# An antibody Fv against a Planctomycetota tetratricopeptide repeat protein

The binder covers a largely helical surface near the C-terminus of a tetratricopeptide repeat protein from Planctomycetota. This surface combines exposed hydrophobic side chains with several glutamates, and it runs on into the loop that ends the chain.

Target sequence: MSEQTPGKLYDAAMKLKAEGNLEGCVDALKNILTIDPNHVQTHMALGVHQQKLGRFEEAIFHAKKVSELEPTDAFSFTQLSVIYQRCGKIFEAEEAMARAREIQGTPQRH

Starting binder: VH: EVQLVESGGGLVQPGGSLKLSCAASGFTFSDYSMNWVRQAPGKGLEWVARILIKFFNYDTYYADSVKDRFTISRDDSKNTAYLQMNNLKTEDTAVYYCARPSPYRRDRPLYWGQGTLVTVSS VL: QTVVTQEPSLTVSPGGTVTLTCGSSTGAITTSDDVNWVQQKPGQAPRGLIGSTSNRLSGTPARFSGSLLGGKAALTLSGVQPEDEAEYYCLLFEGARIVFGGGTKLTVL

Predicted structure:
């Protein structure tokens, strides 16, 4: 247990999800953050799964953390835009998507 | 330059229908959500409808006053947004603007067209 | 459903100070809200004055200032000029909606 890497612990958490235990998956993911608080893959998963559980503030927190940890990765903002949209934050979703396009080099006019 | 040109306004009787068009140029139309905003004569501004981009599955949103009577749509291949207005009422009389938000800076003004007048009268 | 409320009309003397307010039916306006202010002079198209609650847009005279006051957004004009006679709208962004206030007609006498 204590010998396992965040990656192996993440795989175990995803097995809980595959078995239909979404709450157990979320708990296991949170445990990874006690070992590596900046584990990007875990924050990404918590964003998605907390949103599915209707925990919109927590989902947004984790999705924003990904964009803070990887601020030059367009995908971090694309994922943030999806989480914002699913949580009913439409203007924030559009802002995140525009940021992703800027990082990809898509021109923005006015 | 960003241009939005509304068309299709006119005089219609209560219960009638009208379809407005908004032709866009000067920007990548498919990257932006589109809105309709109206202003009744001598009155303030009222948001009417919004359609999101393809990435967001073209989701639509409506003001309560027009819900189930108006349908916003877009054709990205033609750089055009539409507003189908059914079962029109006299209170729908207004200048109708299409508008593009600035999605990364909400503190900038909406980009507006010149508007098209819709008059609903007996 | 959200209603944004402004004073219907206000009067101020040239050189005076007046504060226009903008309130929301859903609760106090806070620093997490973005409020814009728009000016529309008689017979003219609207123009933006203030974004992000307090940020003067390019070309907005320094006598205009935006703030929060007692759970409302406020537009304060200090040293009012005759050309400031206009209608002033605030607007809020809520979900997918743009919610406009009813407007305040400012008369300068």
């Amino acid at each position: 247990m204590s010998e396992q890497t965040p990656g192996k612990l993440y795989d175990a958490a995803m097995k809980l999800k595959a078995e239909g235990n979404l709450e157990g998956c979320v708990d296991a993911l949170k445990n990874i953050l006690t070992i590596d608080p900046n584990h990007v893959q875990t924050h990404m998963a918590l964003g998605v799964h907390q949103q599915k559980l209707g925990r919109f503030e927590e989902a947004i927190f984790h999705a924003k953390k990904v964009s803070e940890l990887e601020p030059t990765d367009a995908f971090s903002f694309t994922q943030l835009s999806v989480i914002y949209q699913r949580c009913g934050k439409i203007f924030e979703a559009e802002e995140a998507m525009a940021r992703a396009r800027e990082i990809q080099g898509t021109p923005q006019r006015h | 330059e960003v241009q939005l040109v509304e068309s299709g306004g006119g005089l219609v009787q209560p219960g009638g229908s009208l379809k407005l068009s908004c032709a866009a140029s000067g920007f990548t139309f498919s990257d932006y959500s589109m809105n309709w905003v109206r202003q009744a004569p001598g009155k303030g501004l009222e948001w009417v409808a919004r359609i999101l981009i393809k990435f967001f599955n073209y989701d639509t949103y409506y003001a309560d006053s027009v819900k189930d009577r108006f349908t916003i749509s877009r054709d990205d291949s033609k750089n055009t947004a539409y507003l189908q207005m059914n079962n029109l009422k006299t209170e729908d009389t207004a200048v109708y603007y299409c508008a593009r938000p600035s999605p990364y800076r909400r503190d900038r003004p909406l980009y507006w067209g010149q508007g098209t007048l819709v008059t609903v009268s007996s | 459903q959200t209603v944004v409320t402004q004073e219907p009309s206000l009067t101020v003397s040239p050189g005076g100070t007046v504060t226009l307010t903008c309130g929301s039916s859903t609760g106090a306006i806070t620093t997490s809200d973005d409020v814009n202010w728009v000016q529309q002079k008689p017979g003219q198209a609207p123009r933006g004055l203030i974004g992000s609650t307090s940020n003067r847009l390019s070309g907005t005279p320094a006598r205009f200032s935006g703030s929060l006051l007692g759970g409302k957004a406020a537009l304060t004009l200090s040293g009012v000029q005759p050309e400031d006679e206009a209608e002033y709208y605030c607007l809020l962004f809520e979900g997918a909606r743009i919610v406009f206030g009813g407007g305040t007609k400012l008369t300068v006498l």

Binder residues carry the prefix H: (heavy chain) or L: (light chain), and target residues carry none. Numbering is sequential along each chain. All structures and binding effects here are inferred by computation rather than observed.

At the start, H:Leu52, H:Tyr61 and L:Ala96 gather around Ile90, while H:Arg50 and L:Phe93 rest against Phe91. Glu94 pairs with H:Arg50 and H:Ser33, and H:Phe55 and H:Phe56 lie across the helices.

## 1. H:D59S

H:D59S, in CDR-H2, may leave the binder about as potent at binding the target as the starting design. The aspartate hydrogen-bonds to Gln85, which serine hardly reaches, and the bond from H:Arg100 to the His110 backbone also disappears. The Gln85 bond appears dispensable, but the starting design remains the running best.

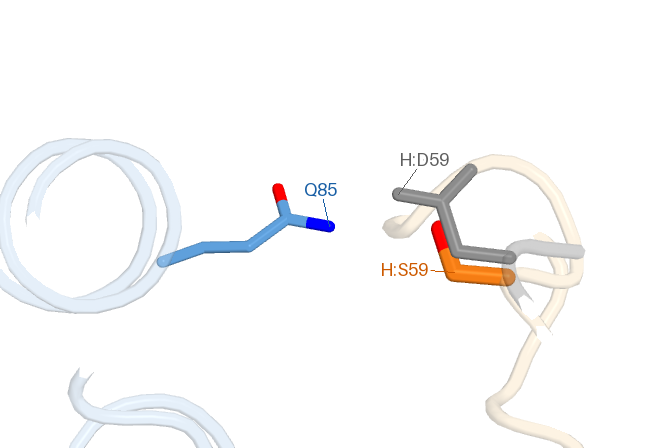
H:D59S beside Gln85, with the old side chain gray, the new one orange and the target blue. Throughout, dashed lines are the polar contacts of just the one model drawn; only those that persist from model to model count as bonds in the text.

## 2. H:F56Y

Adding H:F56Y to CDR-H2 should make binding tighter. The ring still lies against Ser81, Gln85 and Ala93, giving up Glu94 but gaining a hydrogen bond to the Ala93 backbone. The hydroxyl plausibly anchors a ring that already fits. Elsewhere, H:Tyr104 meets Glu102 and H:Arg105 pairs with Glu95, while H:Phe55 leaves Thr78. This design becomes the running best.

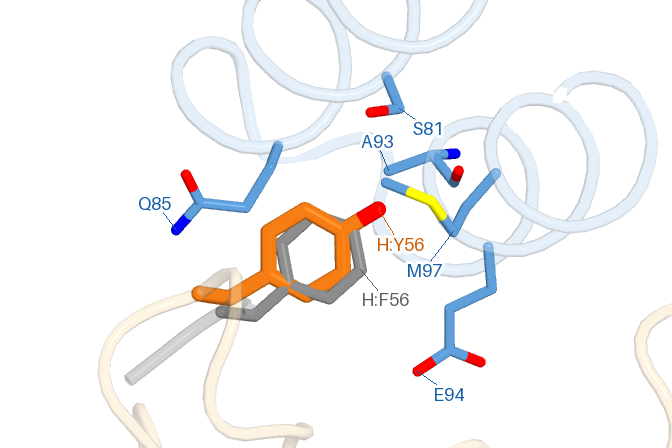
H:F56Y among Ser81, Gln85, Ala93, Glu94 and Met97.

## 3. H:R50Y and H:P103R

This design adds H:R50Y in CDR-H2 and H:P103R in CDR-H3 to the running best, and is predicted to be by far the weaker binder. No reliable pose emerges. Tyrosine cannot reproduce the salt bridge to Glu94, and arginine may crowd the place where proline meets Glu94 and Ala98. Either could be responsible, and neither is kept.

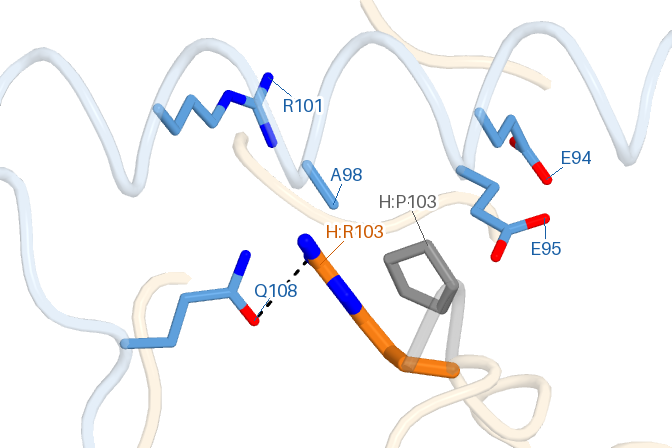
H:P103R with Glu94, Glu95, Ala98, Arg101 and Gln108.

## 4. H:D107R

Within CDR-H3, the H:D107R replacement decreases predicted affinity. Contact with His110 gives way to a salt bridge with Glu95. H:Asp31 also gains a backbone hydrogen bond to Arg101, while H:Tyr104 loses Glu102. The new charge pair apparently fails to repay the lost packing, so aspartate stays.

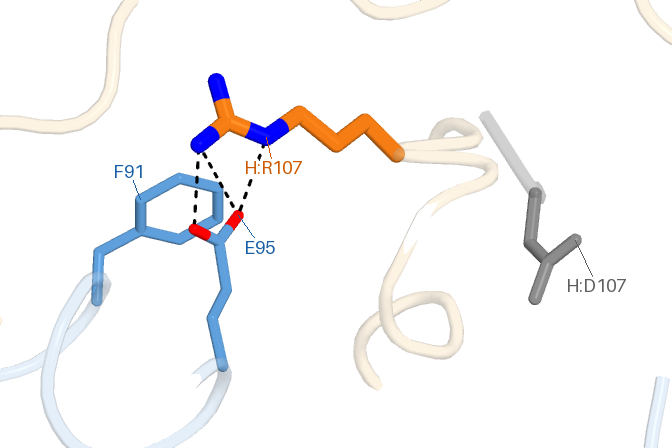
H:D107R near Phe91 and Glu95, with the old binder laid onto the new pose.

## 5. H:R100H

With H:R100H in CDR-H3, the modelled association seems to deteriorate. Arginine hydrogen-bonds to the His110 backbone, whereas histidine, probably too short, finds no lasting partner. Although H:Asp31 gains a backbone bond to Arg101, H:Pro103 loses Ala98, H:Arg105 loses Glu95, and H:Tyr111 stops leaning on His110. Arginine is retained.

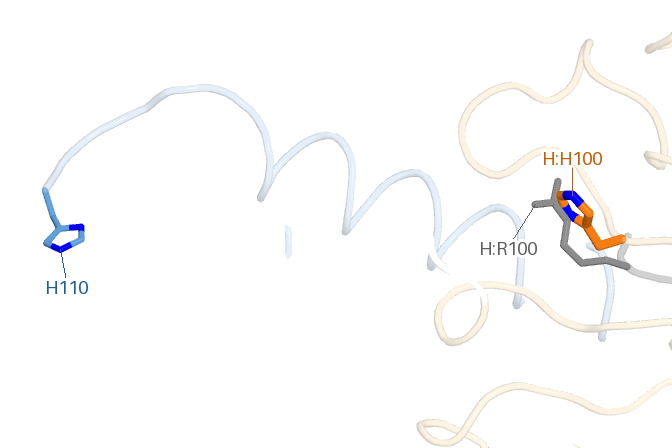
H:R100H beside His110.

## 6. H:Y56W

The H:Y56W design is expected to lose affinity. Tryptophan still covers Ser81 and Gln85 from CDR-H2, but neither rests on Ala93 nor bonds to its backbone. The H:Arg105 salt bridge to Glu95 goes too. A larger ring seems a poor substitute for a well-placed hydroxyl, and tyrosine stays.

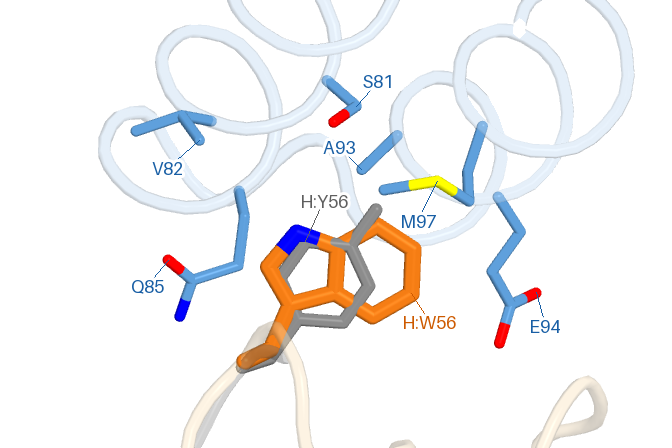
H:Y56W among Ser81, Val82, Gln85, Ala93, Glu94 and Met97.

## 7. H:F55Y and H:D107G

H:F55Y in CDR-H2 and H:D107G in CDR-H3 are predicted to render the binder far less potent at binding. Its placement becomes uncertain. A hydroxyl may be unwelcome where phenylalanine meets the nonpolar Val82 and Met97, and glycine may loosen the loop where aspartate touches His110. The effects cannot be separated, and both replacements are dropped.

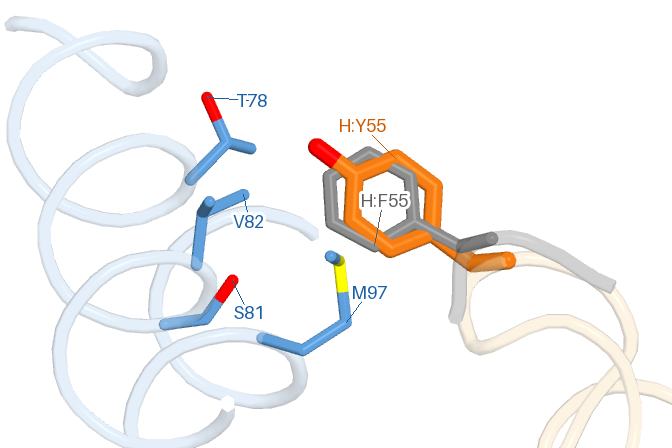
H:F55Y with Thr78, Ser81, Val82 and Met97.

## 8. H:S33K

Adding H:S33K to CDR-H1 should make binding much weaker. Serine hydrogen-bonds to Glu94, while the lysine design has no dependable pose. Lysine complements the glutamate's charge, but there is probably too little room for it. Serine remains.

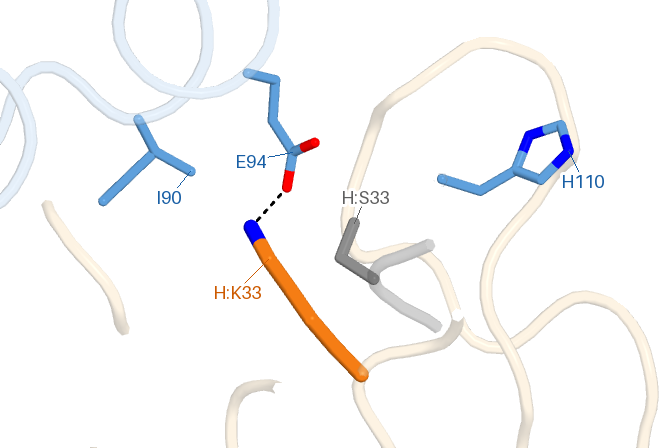
H:S33K with Ile90, Glu94 and His110.

## 9. H:L52N

Built from the running best, the H:L52N design is computed to be much the weaker binder. Leucine in CDR-H2 makes a hydrophobic contact with Ile90, and with asparagine the binder cannot be placed with confidence. A polar amide is presumably a poor partner for that hydrocarbon surface, and the replacement is set aside.

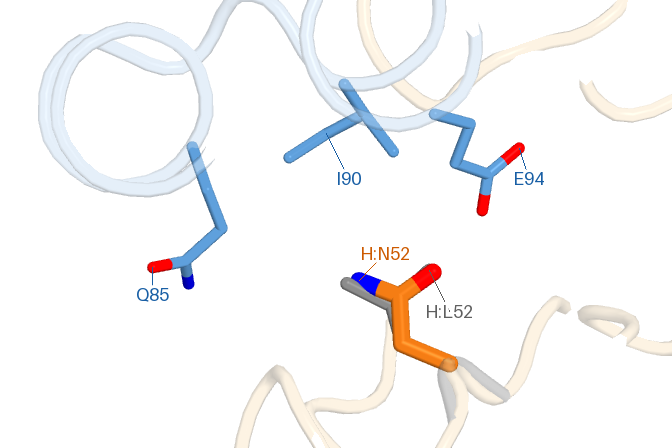
H:L52N near Gln85, Ile90 and Glu94, with the variant laid onto the earlier design's pose.

## 10. H:F27Y and H:D31Y

Within CDR-H1, H:F27Y and H:D31Y together increase predicted affinity. H:Tyr27 reaches His110, where phenylalanine has no stable contact. H:Tyr31 gives up the aspartate's salt bridge to Arg101 and hydrogen bond to Gln108, but lies against both residues and makes a backbone hydrogen bond to Arg101. Broader coverage of the target's tail may explain the gain, though this comparison cannot divide the credit. Both replacements enter the running best.

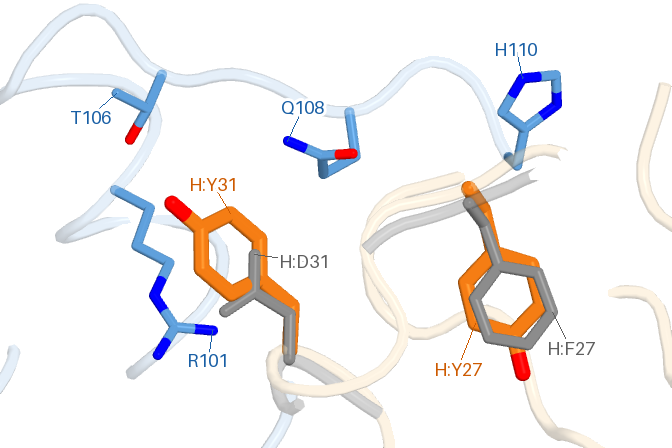
H:D31Y and H:F27Y with Arg101, Thr106, Gln108 and His110.

## 11. H:R100Y and H:Y104I

With H:R100Y and H:Y104I in CDR-H3, the computed association seems to weaken. In the running best, H:Arg100 bonds to the His110 backbone and H:Tyr104 spans Ala98, Arg101 and Gln108. Neither new side chain engages the target consistently. Either loss could matter, and the pair is discarded.

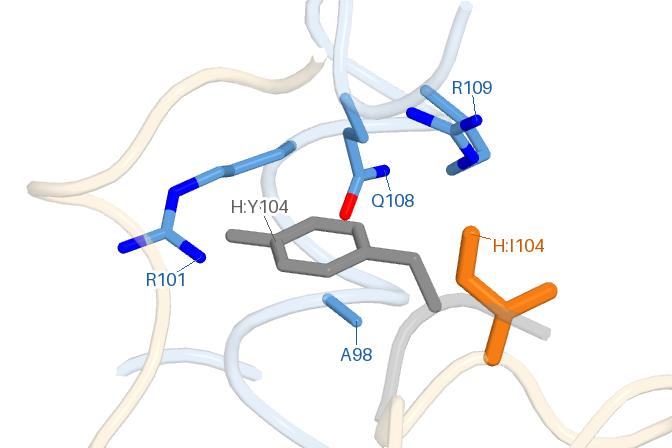
H:Y104I with Ala98, Arg101, Gln108 and Arg109.

## 12. H:L52T

The H:L52T design is expected to lose a great deal of affinity. Threonine only grazes Ile90 and Glu94, whereas leucine sits against Ile90. Together with the asparagine result, this suggests that the CDR-H2 position needs nonpolar bulk with enough reach. Leucine stays.

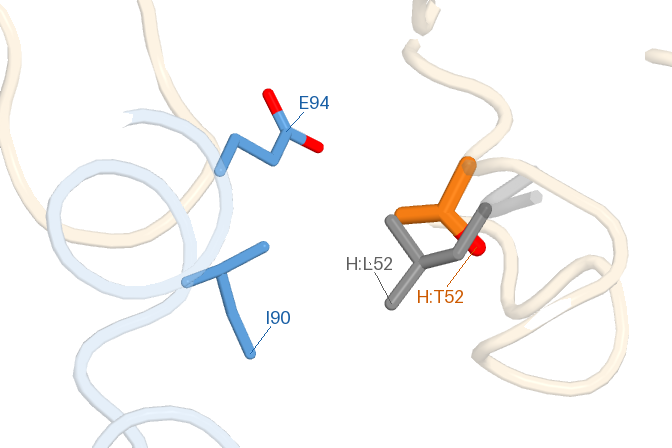
H:L52T beside Ile90 and Glu94.

## 13. H:Y27F

Reverting H:Y27F in CDR-H1 is predicted to render the binder less potent at binding. Phenylalanine settles against Arg109 instead of His110. Because H:Tyr31 is still present, this comparison isolates a benefit from the H:Tyr27 hydroxyl, perhaps in positioning the ring. Tyrosine is kept.

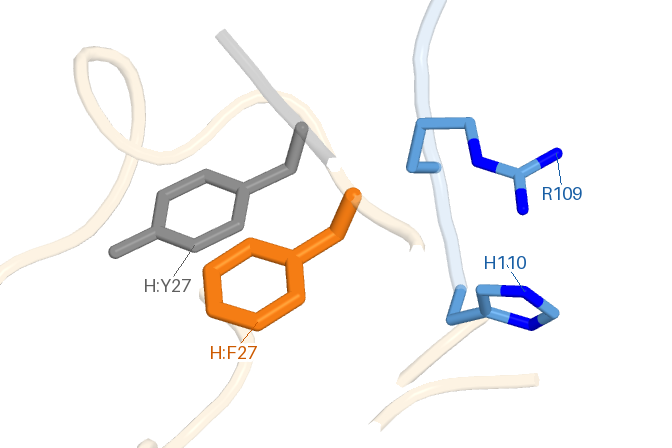
H:Y27F beside Arg109 and His110.

## 14. H:Y31F and H:Y56D

Adding H:Y31F in CDR-H1 and H:Y56D in CDR-H2 should make binding far weaker. No trustworthy pose results. Phenylalanine preserves a ring that could meet Arg101 and Gln108, whereas aspartate removes the tyrosine that now bonds to Ser81 and the Ala93 backbone. H:Y56D is chemically the likelier cause, but is not tested alone. Neither is carried forward.

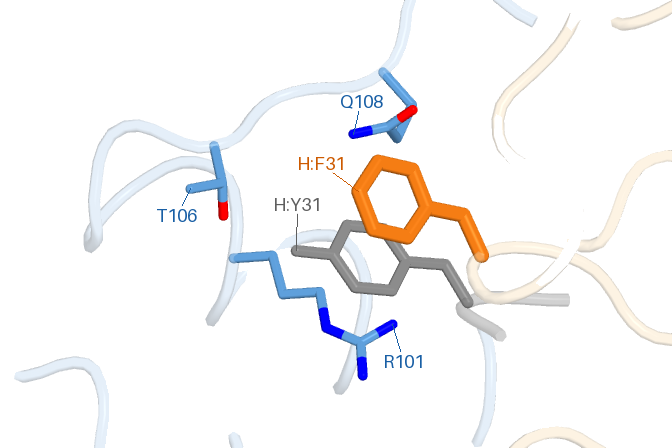
H:Y31F near Arg101, Thr106 and Gln108, with the variant laid onto the earlier design's pose.

## 15. H:Y31W

Built from the running best, the H:Y31W design is predicted to be neither clearly stronger nor weaker. Tryptophan preserves the CDR-H1 contacts with Arg101 and Gln108 and extends to Thr106. The site seems to accept a larger ring without rewarding it, so tyrosine remains.

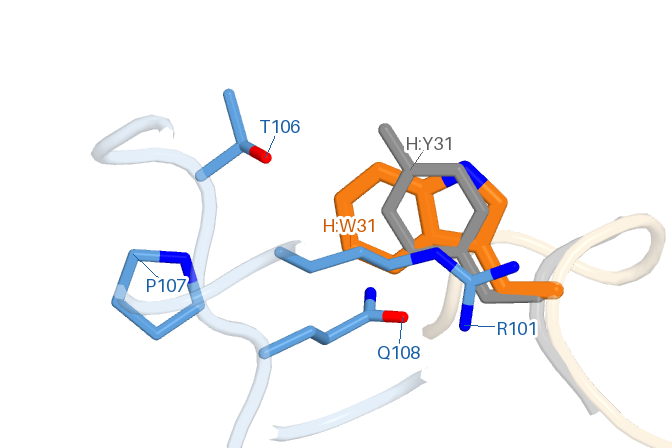
H:Y31W with Arg101, Thr106, Pro107 and Gln108.

## 16. L:D34Y

Within CDR-L1, the L:D34Y replacement increases predicted affinity. Aspartate puts a negative charge close to Glu95. Tyrosine makes no persistent target contact, so relief of repulsion is the likely explanation. Elsewhere, H:Arg108 forms a salt bridge with Glu92, L:Gly95 bonds to Ile90 backbone to backbone, and H:Phe55 regains Thr78, although H:Tyr27 leaves His110. This design becomes the running best.

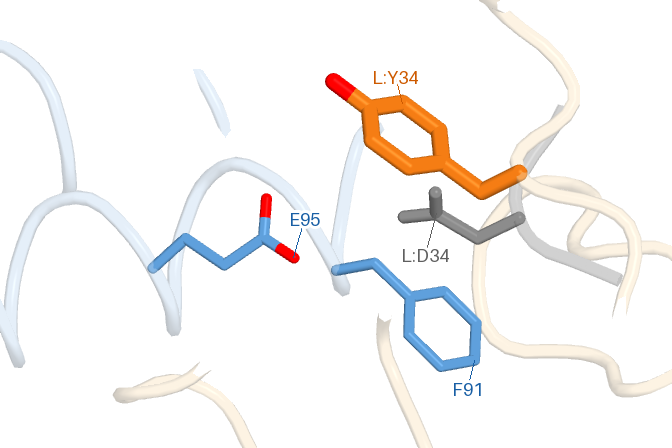
L:D34Y near Phe91 and Glu95.

## What this target asks of a binder

The best design overall is design 16, carrying H:F27Y, H:D31Y, H:F56Y and L:D34Y. It is predicted to bind far better than the start, with a confidently modelled interface.

Final binder: VH: EVQLVESGGGLVQPGGSLKLSCAASGYTFSYYSMNWVRQAPGKGLEWVARILIKFYNYDTYYADSVKDRFTISRDDSKNTAYLQMNNLKTEDTAVYYCARPSPYRRDRPLYWGQGTLVTVSS VL: QTVVTQEPSLTVSPGGTVTLTCGSSTGAITTSDYVNWVQQKPGQAPRGLIGSTSNRLSGTPARFSGSLLGGKAALTLSGVQPEDEAEYYCLLFEGARIVFGGGTKLTVL

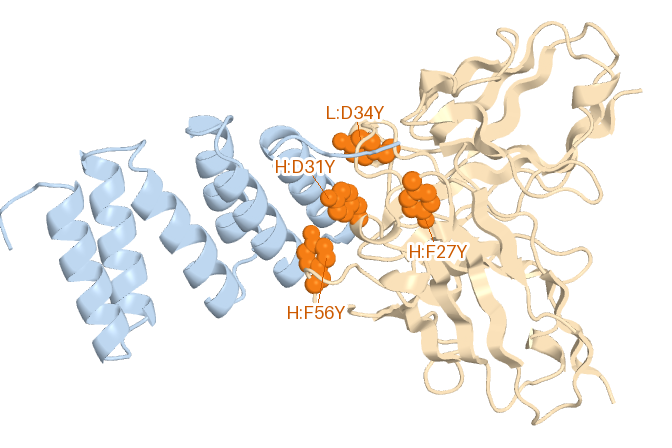
The final complex, with the target pale blue, the binder pale orange and the side chains that differ from the start as orange spheres.

Around Ile90 and Phe91, the predictions favor hydrophobic cover, especially from H:Leu52, supported by H:Tyr61, L:Phe93 and L:Ala96. Glu94 is served by the small H:Ser33 and the positive H:Arg50, although the arginine is never replaced alone. Across the helices, H:Phe55 supplies nonpolar packing, and H:Tyr56, with its hydrogen-bonding hydroxyl, is preferred to phenylalanine or tryptophan.

Toward the tail, they favor the long donor H:Arg100 and either H:Tyr31 or H:Trp31 against Arg101. H:Tyr27 is also preferred to phenylalanine, though its His110 contact does not persist in the final model.

The predictions argue against short polar replacements for H:Leu52, lysine in place of H:Ser33, and a light-chain negative charge beside Glu95. Positive charge is no general remedy for this acidic patch, however: even a new salt bridge can accompany weaker predicted binding.